# Side chains at the interface of a nanobody and a UPF0235 protein

A phenylalanine on a helix of the UPF0235 protein DYQ86_13920 lends its aromatic ring to the site studied here, which also takes in strands, loops and a charged stretch near the N terminus. The binder is a nanobody. All structures and binding effects below come from calculation, not experiment.

Target sequence: MKSPEREPLPFLRQTAEGVTLAVRAQPGAKKTSVLGIYGEGASAQLKIAVQAPPIEGRANEALIAFLADAFSLPRRDVTLVAGETHRSKVFLLRGLTLPQAEQTVARQK

Starting nanobody: QVQLVETGGGLVQPGGSLRLSCTASGFTFSRYIMTWYRQAPGKQRELVAVIDSNNGYTNYTDSVRGRFTISRDNTKNMVYLQMNSLKPEDTAVYYCNVLFDRSWGQGTQVTVSS

Folding the sequences together gives this model.
Amino acid sequence: MKSPEREPLPFLRQTAEGVTLAVRAQPGAKKTSVLGIYGEGASAQLKIAVQAPPIEGRANEALIAFLADAFSLPRRDVTLVAGETHRSKVFLLRGLTLPQAEQTVARQK
Amino acid sequence: QVQLVETGGGLVQPGGSLRLSCTASGFTFSRYIMTWYRQAPGKQRELVAVIDSNNGYTNYTDSVRGRFTISRDNTKNMVYLQMNSLKPEDTAVYYCNVLFDRSWGQGTQVTVSS
């Protein structure tokens, strides 16, 4: 929009508090996992199948747990900031920089 | 364990082309989003291109958009980067990787010089 130059992972965006992640949730899965990328351009979302009953609070909790593990963050640093009752959701990943989020960040095991 | 082997780099003149290949093993390749990164001397590694698990979505950093094409072959566990219209600023070591993974191969050197 402001520039034709776009980041390759537009579902990740830098903020003052960390990085936001745009998610398209698909509930009712047997296992929570990344399915791919939904949509195009600046509106692209990370599509995640969610193992939870189709009860809004349960899917959100499952996503927070999944994202906290994926980004090696405490759960308190992963908060849902938009889309509580919608499949299109935005999570804040507190304390990350965009380069950290763009690189695969996993806890050493 | 994840293993990634990049090949296809070399020395090329400006305007030339190269095709990079990445052979992946140690994980269920077809289920993962794959990426190419590059790192020029003295600079941070930067994300260049991304491809979803089924060739349905690709995206690129703006400096290579329209010149580079990422693709994959899930039957061979391969990801590719076709690089056309190469410029000196594309000179770097190129790495493939799995999105959200920290396992890196040795990379393949691309040098664009007259």

Residues are numbered sequentially along each chain, not by an antibody scheme. Swaps are always in the binder, and each variant is compared with the parent, the best design so far.

## Variant 1: p.Asp101Gly and p.Arg102Lys

In CDR3, Asp101 grazes target Thr104 and Arg102 rests against target Val105. How is binding affected by p.Asp101Gly with p.Arg102Lys?

Prediction: Positively, and this variant becomes the parent. Gly101 still grazes Thr104, while Lys102 hydrogen-bonds to the backbone of target Asp69. That bond may outweigh the one binder Asn59 loses to target Pro8, but neither swap can be credited alone.

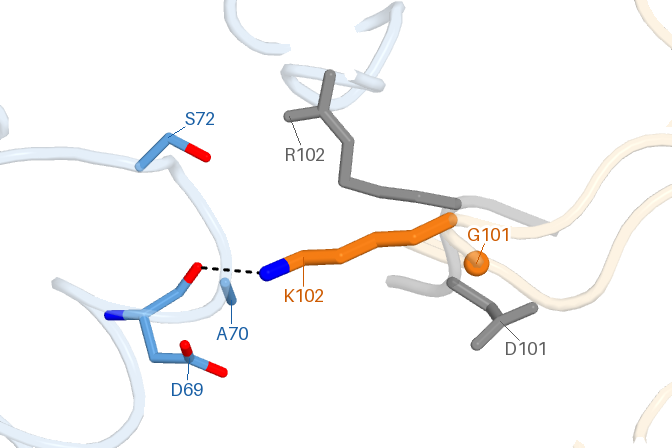
The swaps p.Asp101Gly and p.Arg102Lys, with old side chains in gray, new ones in orange and target Asp69, Ala70 and Ser72 in blue. Only one of the repeated predictions is pictured each time, with dashes for its possible hydrogen bonds; the text counts only contacts that most of the models share.

## Variant 2: p.Leu99Trp

Leu99 in CDR3 lies against target Leu9. Would the nanobody bind better or worse after p.Leu99Trp?

Prediction: Worse, so the parent stays. Tryptophan keeps Leu9 and also reaches target Phe11 and Leu46. The added contacts do not explain the decline; perhaps the bulky ring fits awkwardly.

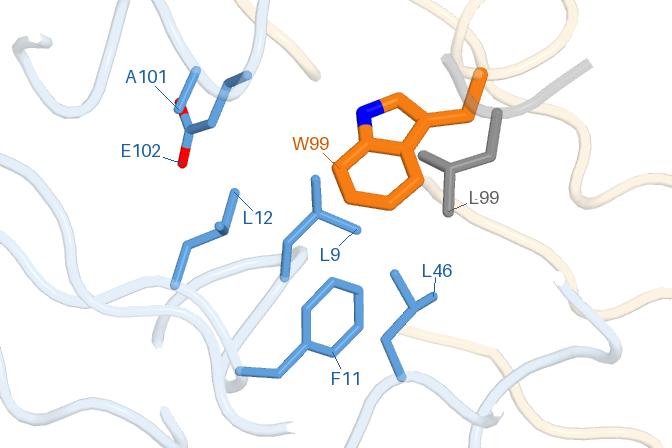
The swap p.Leu99Trp near target Leu9, Phe11 and Leu46.

## Variant 3: p.Tyr57Ser

Tyr57 in CDR2 leans on target Ile37. Is p.Tyr57Ser bad news for binding?

Prediction: Yes, very bad news, and the swap is dropped. The complex can no longer be modelled reliably. Serine is probably too small and polar to cover the greasy isoleucine as a ring does.

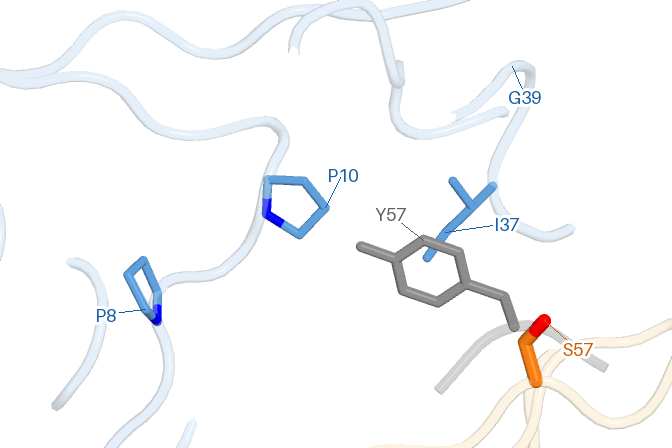
The swap p.Tyr57Ser near target Pro8, Pro10 and Ile37.

## Variant 4: p.Val50Ile

Consider p.Val50Ile in CDR2, where the valine sits against target Leu9. Does it raise, lower or preserve binding?

Prediction: It lowers it, and valine stays. Isoleucine only brushes target Pro8, Leu9 and Ile37, and binder Leu99 also loses its hold on Leu9. Although contacts appear elsewhere, the extra carbon seems to disturb a snug fit.

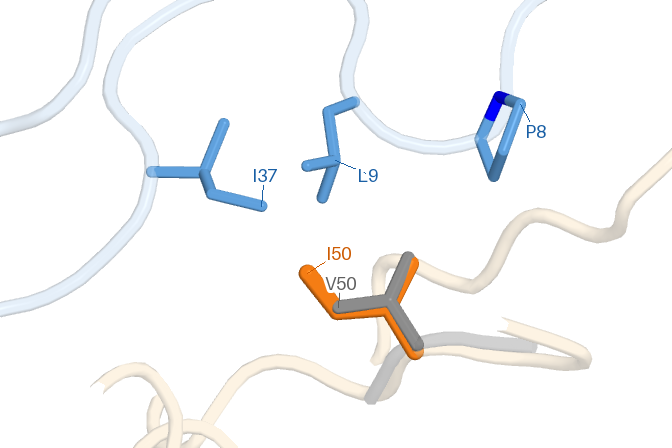
The swap p.Val50Ile near target Pro8, Leu9 and Ile37.

## Variant 5: p.Phe100Met

Phe100 in CDR3 nestles among target Leu46, Phe71 and Thr104. What is p.Phe100Met likely to do to binding?

Prediction: Likely diminish it, so the parent stands. Methionine keeps Phe71 and finds target Val105, but gives up Leu46 and Thr104. A slim, flexible chain presumably fills this largely hydrophobic space less well than a flat ring.

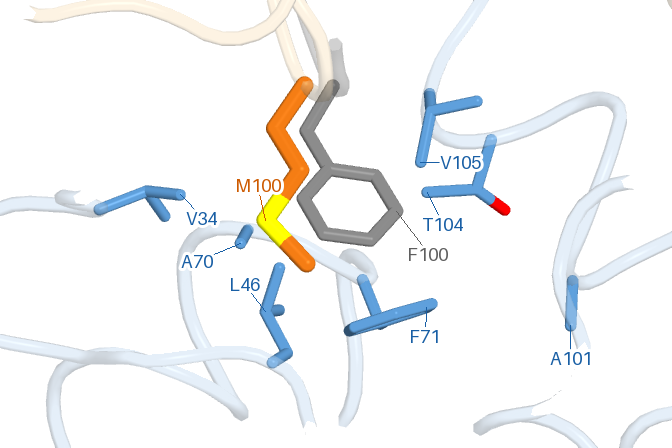
The swap p.Phe100Met among target Leu46, Phe71, Thr104 and Val105.

## Variant 6: p.Asp52Trp and p.Gly101Phe

Asp52 in CDR2 touches target Gly36 and hydrogen-bonds to the backbone of target Ile37; Gly101 in CDR3 skims target Thr104. How is binding affected by p.Asp52Trp with p.Gly101Phe?

Prediction: It isn't, really, and the parent is retained. The nanobody docks differently, with Trp52 against target Val34, Gly36, Leu46 and Gln108, and Phe101 making no lasting contact. New packing may offset the missing hydrogen bond, though this says little about tryptophan in the parent's orientation.

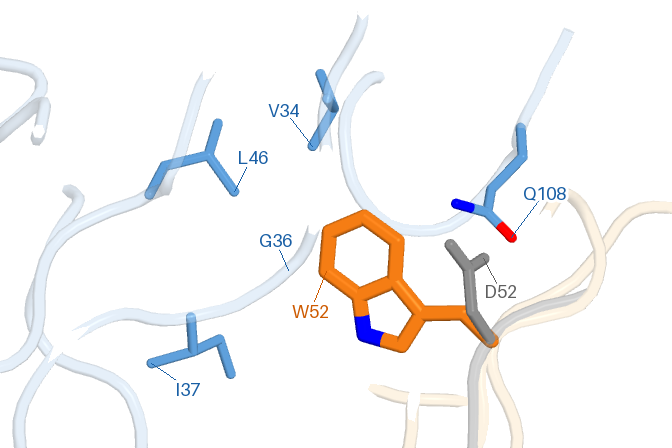
The swap p.Asp52Trp with target Val34, Gly36, Leu46 and Gln108, the old binder superimposed on the new pose.

## Variant 7: p.Arg31Asn and p.Lys102Leu

Arg31 in CDR1 just reaches target Val34, and Lys102 in CDR3 bonds to the backbone of target Asp69. Would binding be better or worse after p.Arg31Asn with p.Lys102Leu?

Prediction: Worse, apparently, and neither swap is kept. No dependable pose emerges. Leucine's side chain cannot donate a hydrogen bond, which is a plausible cause, but both swaps remove a positive charge and either could matter.

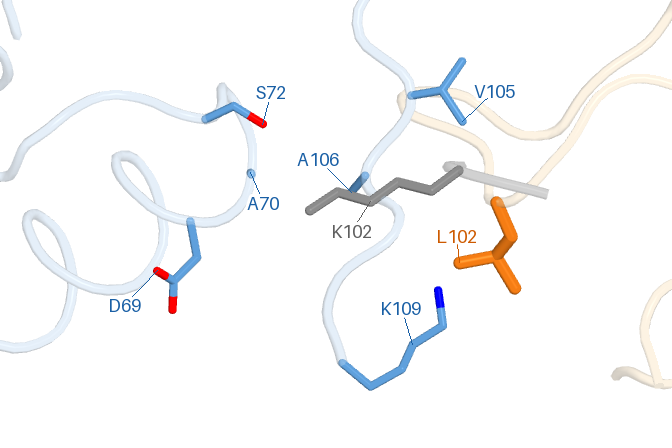
The swap p.Lys102Leu near target Asp69, Ala70 and Val105.

## Variant 8: p.Asp52Thr

Asp52 in CDR2 meets target Gly36 and bonds to the backbone of target Ile37. Is p.Asp52Thr bad news for binding?

Prediction: Yes, severely so, and aspartate stays. The nanobody's placement becomes uncertain. A carboxylate is a good acceptor for a backbone NH, and threonine's shorter, branched side chain probably cannot reproduce that geometry.

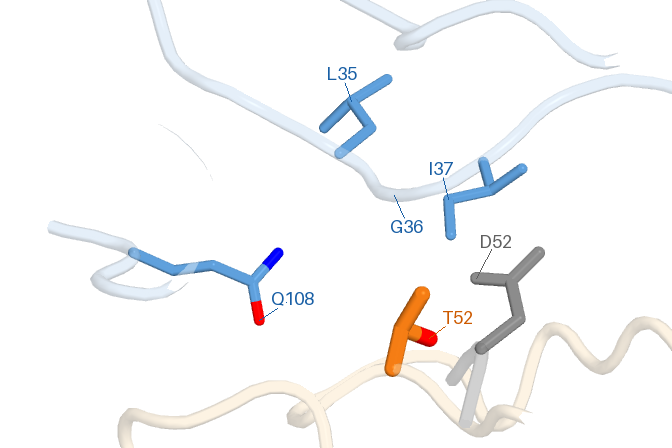
The swap p.Asp52Thr near target Leu35, Gly36 and Ile37.

## Variant 9: p.Ser53Thr

Consider p.Ser53Thr in CDR2, where the serine lightly touches target Leu35. Does it raise, lower or preserve binding?

Prediction: It raises it, giving a new parent. Threonine brushes target Leu35 and Gly36, while binder Asp52 settles against target Ile37 and binder Thr61 against target Pro8. Since its own contacts are faint, the branched side chain may help by steadying the loop.

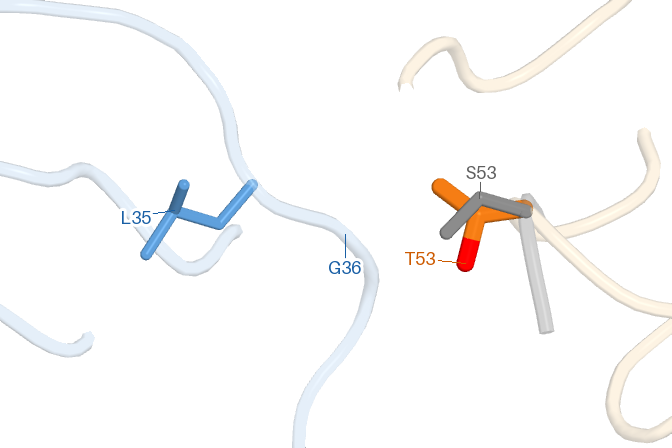
The swap p.Ser53Thr beside target Leu35 and Gly36.

## Variant 10: p.Asp52Tyr and p.Lys102Gly

Asp52 in CDR2 now presses on target Gly36 and Ile37, keeping its hydrogen bond. Lys102 in CDR3 forms a salt bridge with target Asp69 and touches target Val105. What are p.Asp52Tyr and p.Lys102Gly likely to do to binding?

Prediction: Likely diminish it greatly, so both are discarded. The model finds no trustworthy arrangement. Removing polar anchors from two loops at once could explain this, though their shares cannot be separated.

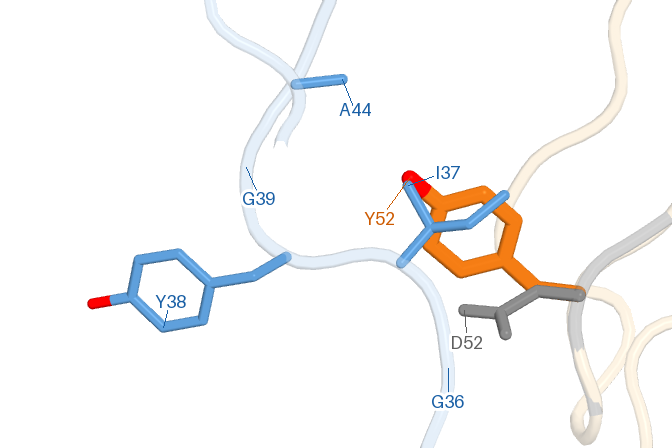
The swap p.Asp52Tyr near target Gly36, Ile37 and Tyr38.

## Variant 11: p.Leu99Trp

In the parent carrying Thr53, Leu99 in CDR3 still rests on target Leu9. How is binding affected by p.Leu99Trp here?

Prediction: Negatively, and leucine stays. Tryptophan again spans target Leu9, Phe11 and Leu46, while binder Lys102 loses target Val105. The repeated result suggests that extra bulk here costs more than its contacts return.

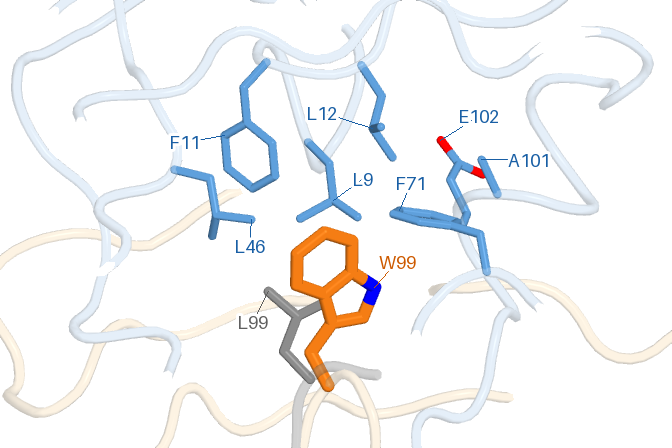
The swap p.Leu99Trp with target Leu9, Phe11, Leu46 and Phe71.

## Variant 12: p.Tyr57Val and p.Asn59Trp

In CDR2, Tyr57 covers target Ile37, while Asn59 touches target Pro8 and hydrogen-bonds to the backbone of target Glu7. Would binding be better or worse after p.Tyr57Val with p.Asn59Trp?

Prediction: Far worse, leaving the parent in place. No convincing docking is found. Valine lacks tyrosine's reach, and tryptophan is a bulky substitute for a small amide; either could be responsible.

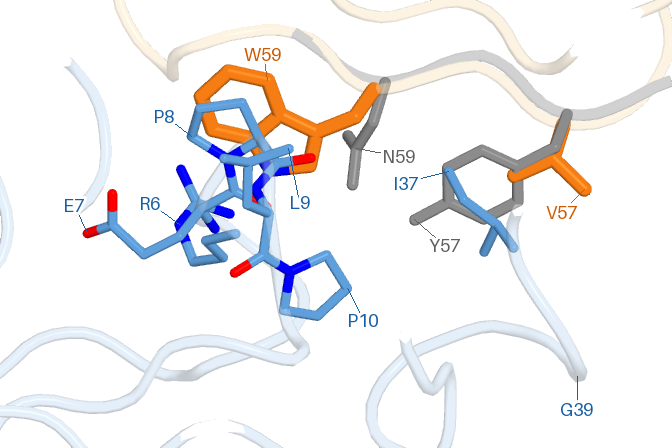
The swaps p.Tyr57Val and p.Asn59Trp near target Glu7, Pro8 and Ile37.

## Variant 13: p.Tyr32Pro

Tyr32 in CDR1 has no consistent contact with the target. Is p.Tyr32Pro bad news for binding?

Prediction: No, it is good news, and this variant becomes the parent. Proline rests on target Leu35. Binder Asn55 and Asn59 gain bonds to the backbone of target Ile37 and Glu5, respectively, and binder Tyr57 reaches target Pro10, though binder Asp52 and Leu99 lose packing. Proline's rigid, nonpolar ring may both suit the leucine and hold CDR1 in a useful shape.

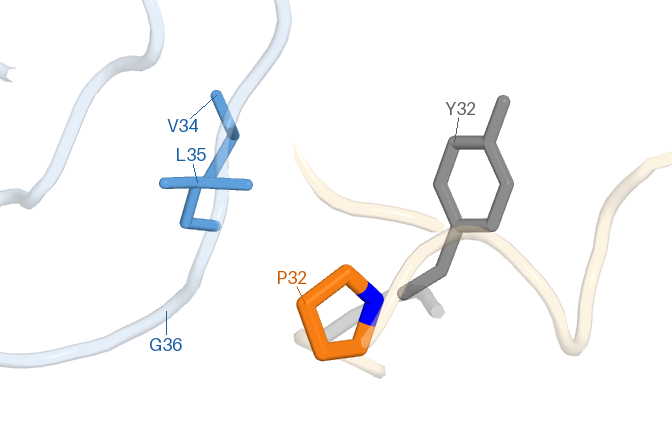
The swap p.Tyr32Pro beside target Val34, Leu35 and Gly36.

## Variant 14: p.Asn59Val

Consider p.Asn59Val in CDR2, where the asparagine bonds to the backbone of target Glu5 and Glu7 and touches target Pro8. Does it raise, lower or preserve binding?

Prediction: It lowers it sharply, and asparagine stays. Valine touches target Pro10 instead, and more distant hydrogen bonds, from binder Arg45 and Asn55, also vanish. The amide probably pins the target's N-terminal stretch in a way a hydrocarbon cannot.

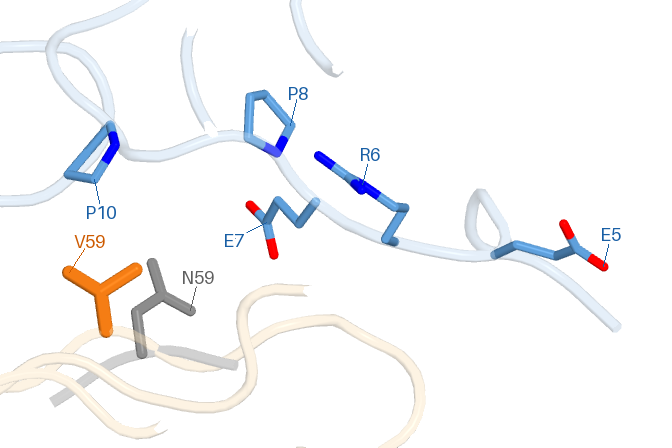
The swap p.Asn59Val near target Glu5, Glu7, Pro8 and Pro10.

## Variant 15: p.Pro32Leu and p.Asp52Ile

Pro32 in CDR1 sits on target Leu35, and Asp52 in CDR2 bonds to the backbone of target Ile37. What are p.Pro32Leu and p.Asp52Ile likely to do to binding?

Prediction: Likely weaken it drastically, so neither is carried forward. The binding geometry is left unresolved. Isoleucine cannot replace aspartate as a hydrogen-bond acceptor, and losing proline's rigidity may add to the cost.

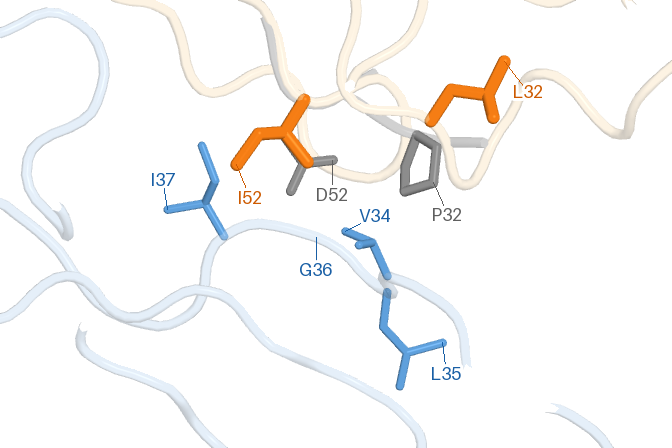
The swaps p.Pro32Leu and p.Asp52Ile near target Leu35, Gly36 and Ile37.

## Variant 16: p.Asn59Glu and p.Ser103Gly

Asn59 in CDR2 holds the backbone of target Glu5 and Glu7 and touches target Pro8; Ser103 in CDR3 has no regular partner. How is binding affected by p.Asn59Glu with p.Ser103Gly?

Prediction: Negatively, and the parent remains. Glu59 keeps Pro8 but trades the backbone bonds for a salt bridge with target Arg6, while binder Asp62 loses its bridges to target Lys2 and Arg6. The two acids may compete. Gly103, which skims target Val105 and Arg107, could also contribute by loosening CDR3.

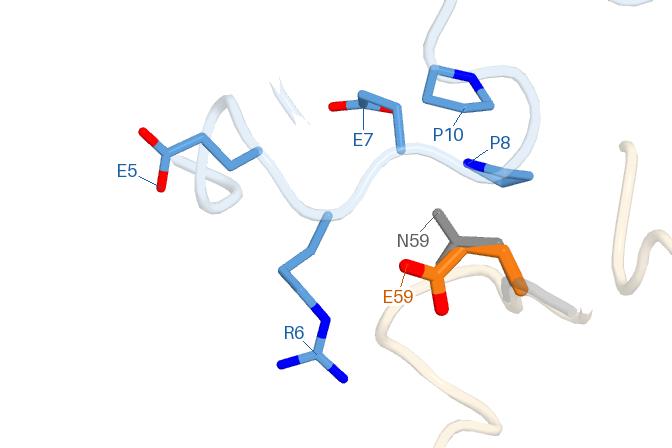
The swap p.Asn59Glu near target Glu5, Arg6, Glu7 and Pro8.

## Variant 17: p.Asp52Ser

Asp52 in CDR2 hydrogen-bonds to the backbone of target Ile37. Would binding be better or worse after p.Asp52Ser alone?

Prediction: Much worse, and the swap is rejected. Serine merely grazes target Gly36 and Ile37. Binder Asn59 also loses its bond to target Glu5, and binder Asp62 its bridge to target Lys2. As with threonine, a short hydroxyl side chain seems unable to stand in for the carboxylate.

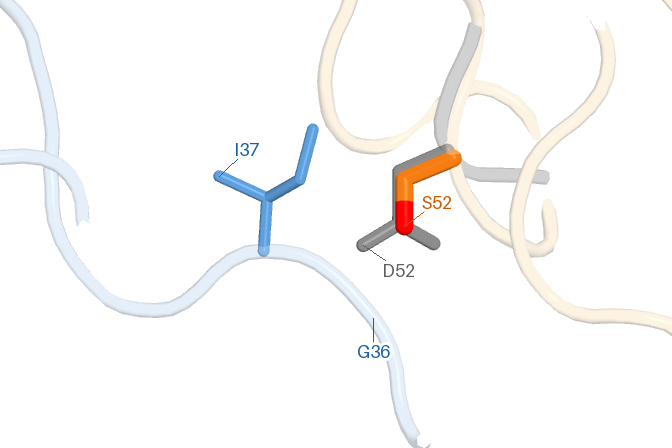
The swap p.Asp52Ser beside target Gly36 and Ile37.

## Variant 18: p.Phe100Ile and p.Gly101Glu

In CDR3, Phe100 is now surrounded by target Val34, Leu46, Phe66, Ala70, Phe71 and Thr104, while Gly101 brushes target Val105. Is p.Phe100Ile with p.Gly101Glu bad news for binding?

Prediction: Yes, it is bad news, and the parent stays. Ile100 reaches only target Val34, Ala70 and Val105. Glu101 gains a backbone-to-backbone hydrogen bond with target Ala106, and binder Lys102 a salt bridge with target Asp69. Lost aromatic packing probably outweighs these gains, echoing methionine, although this pair does not isolate it.

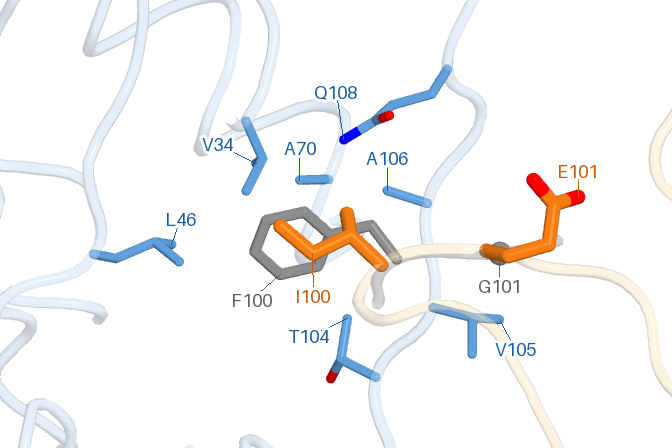
The swaps p.Phe100Ile and p.Gly101Glu near target Val34, Leu46, Ala70 and Ala106.

## The resulting design

The best design is variant 13, carrying p.Tyr32Pro, p.Ser53Thr, p.Asp101Gly and p.Arg102Lys. It is predicted to bind far better than the starting nanobody, with a confidently modelled interface.

Final nanobody: QVQLVETGGGLVQPGGSLRLSCTASGFTFSRPIMTWYRQAPGKQRELVAVIDTNNGYTNYTDSVRGRFTISRDNTKNMVYLQMNSLKPEDTAVYYCNVLFGKSWGQGTQVTVSS

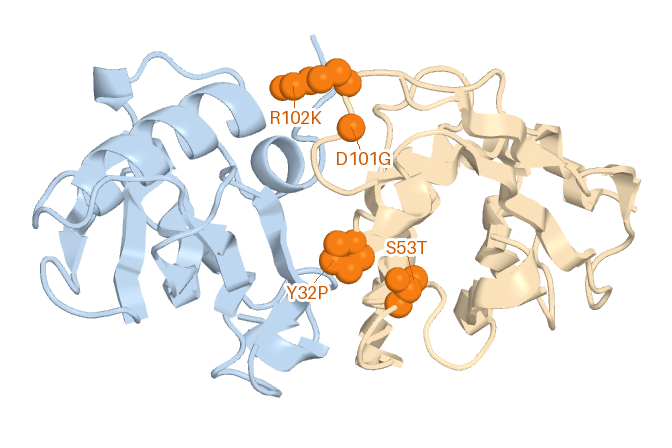
The final complex, with the target in pale blue, the binder in pale orange and side chains that differ from the start as orange spheres.

## What this target wants

The predictions favor an aromatic ring, binder Phe100, in the hydrophobic pocket around target Leu46, Phe66 and Phe71. Along the target strand from Val34 to Ile37, they favor nonpolar cover from binder Pro32, Ile33 and Tyr57, compact Thr53, and hydrogen bonds from Asp52 and Asn55 to the Ile37 backbone.

The target's N-terminal stretch is best served in these models by the amide of binder Asn59 against its backbone, acidic Asp62 opposite its Lys2 and Arg6, and modest hydrophobes, binder Leu47 and Val50, on its Pro8 and Leu9. Near target Asp69, the favored arrangement is binder Lys102 beside Gly101, which were introduced only as a pair. Framework residues Tyr37, Arg45 and Trp104 of the binder complete the interface along target Glu102 to Ala106.

The predictions argue against enlarging binder Val50 or Leu99, shrinking Tyr57, removing the ring of Phe100, or giving up the backbone bonds of Asp52 and Asn59. Touching more of the target does not by itself improve predicted binding.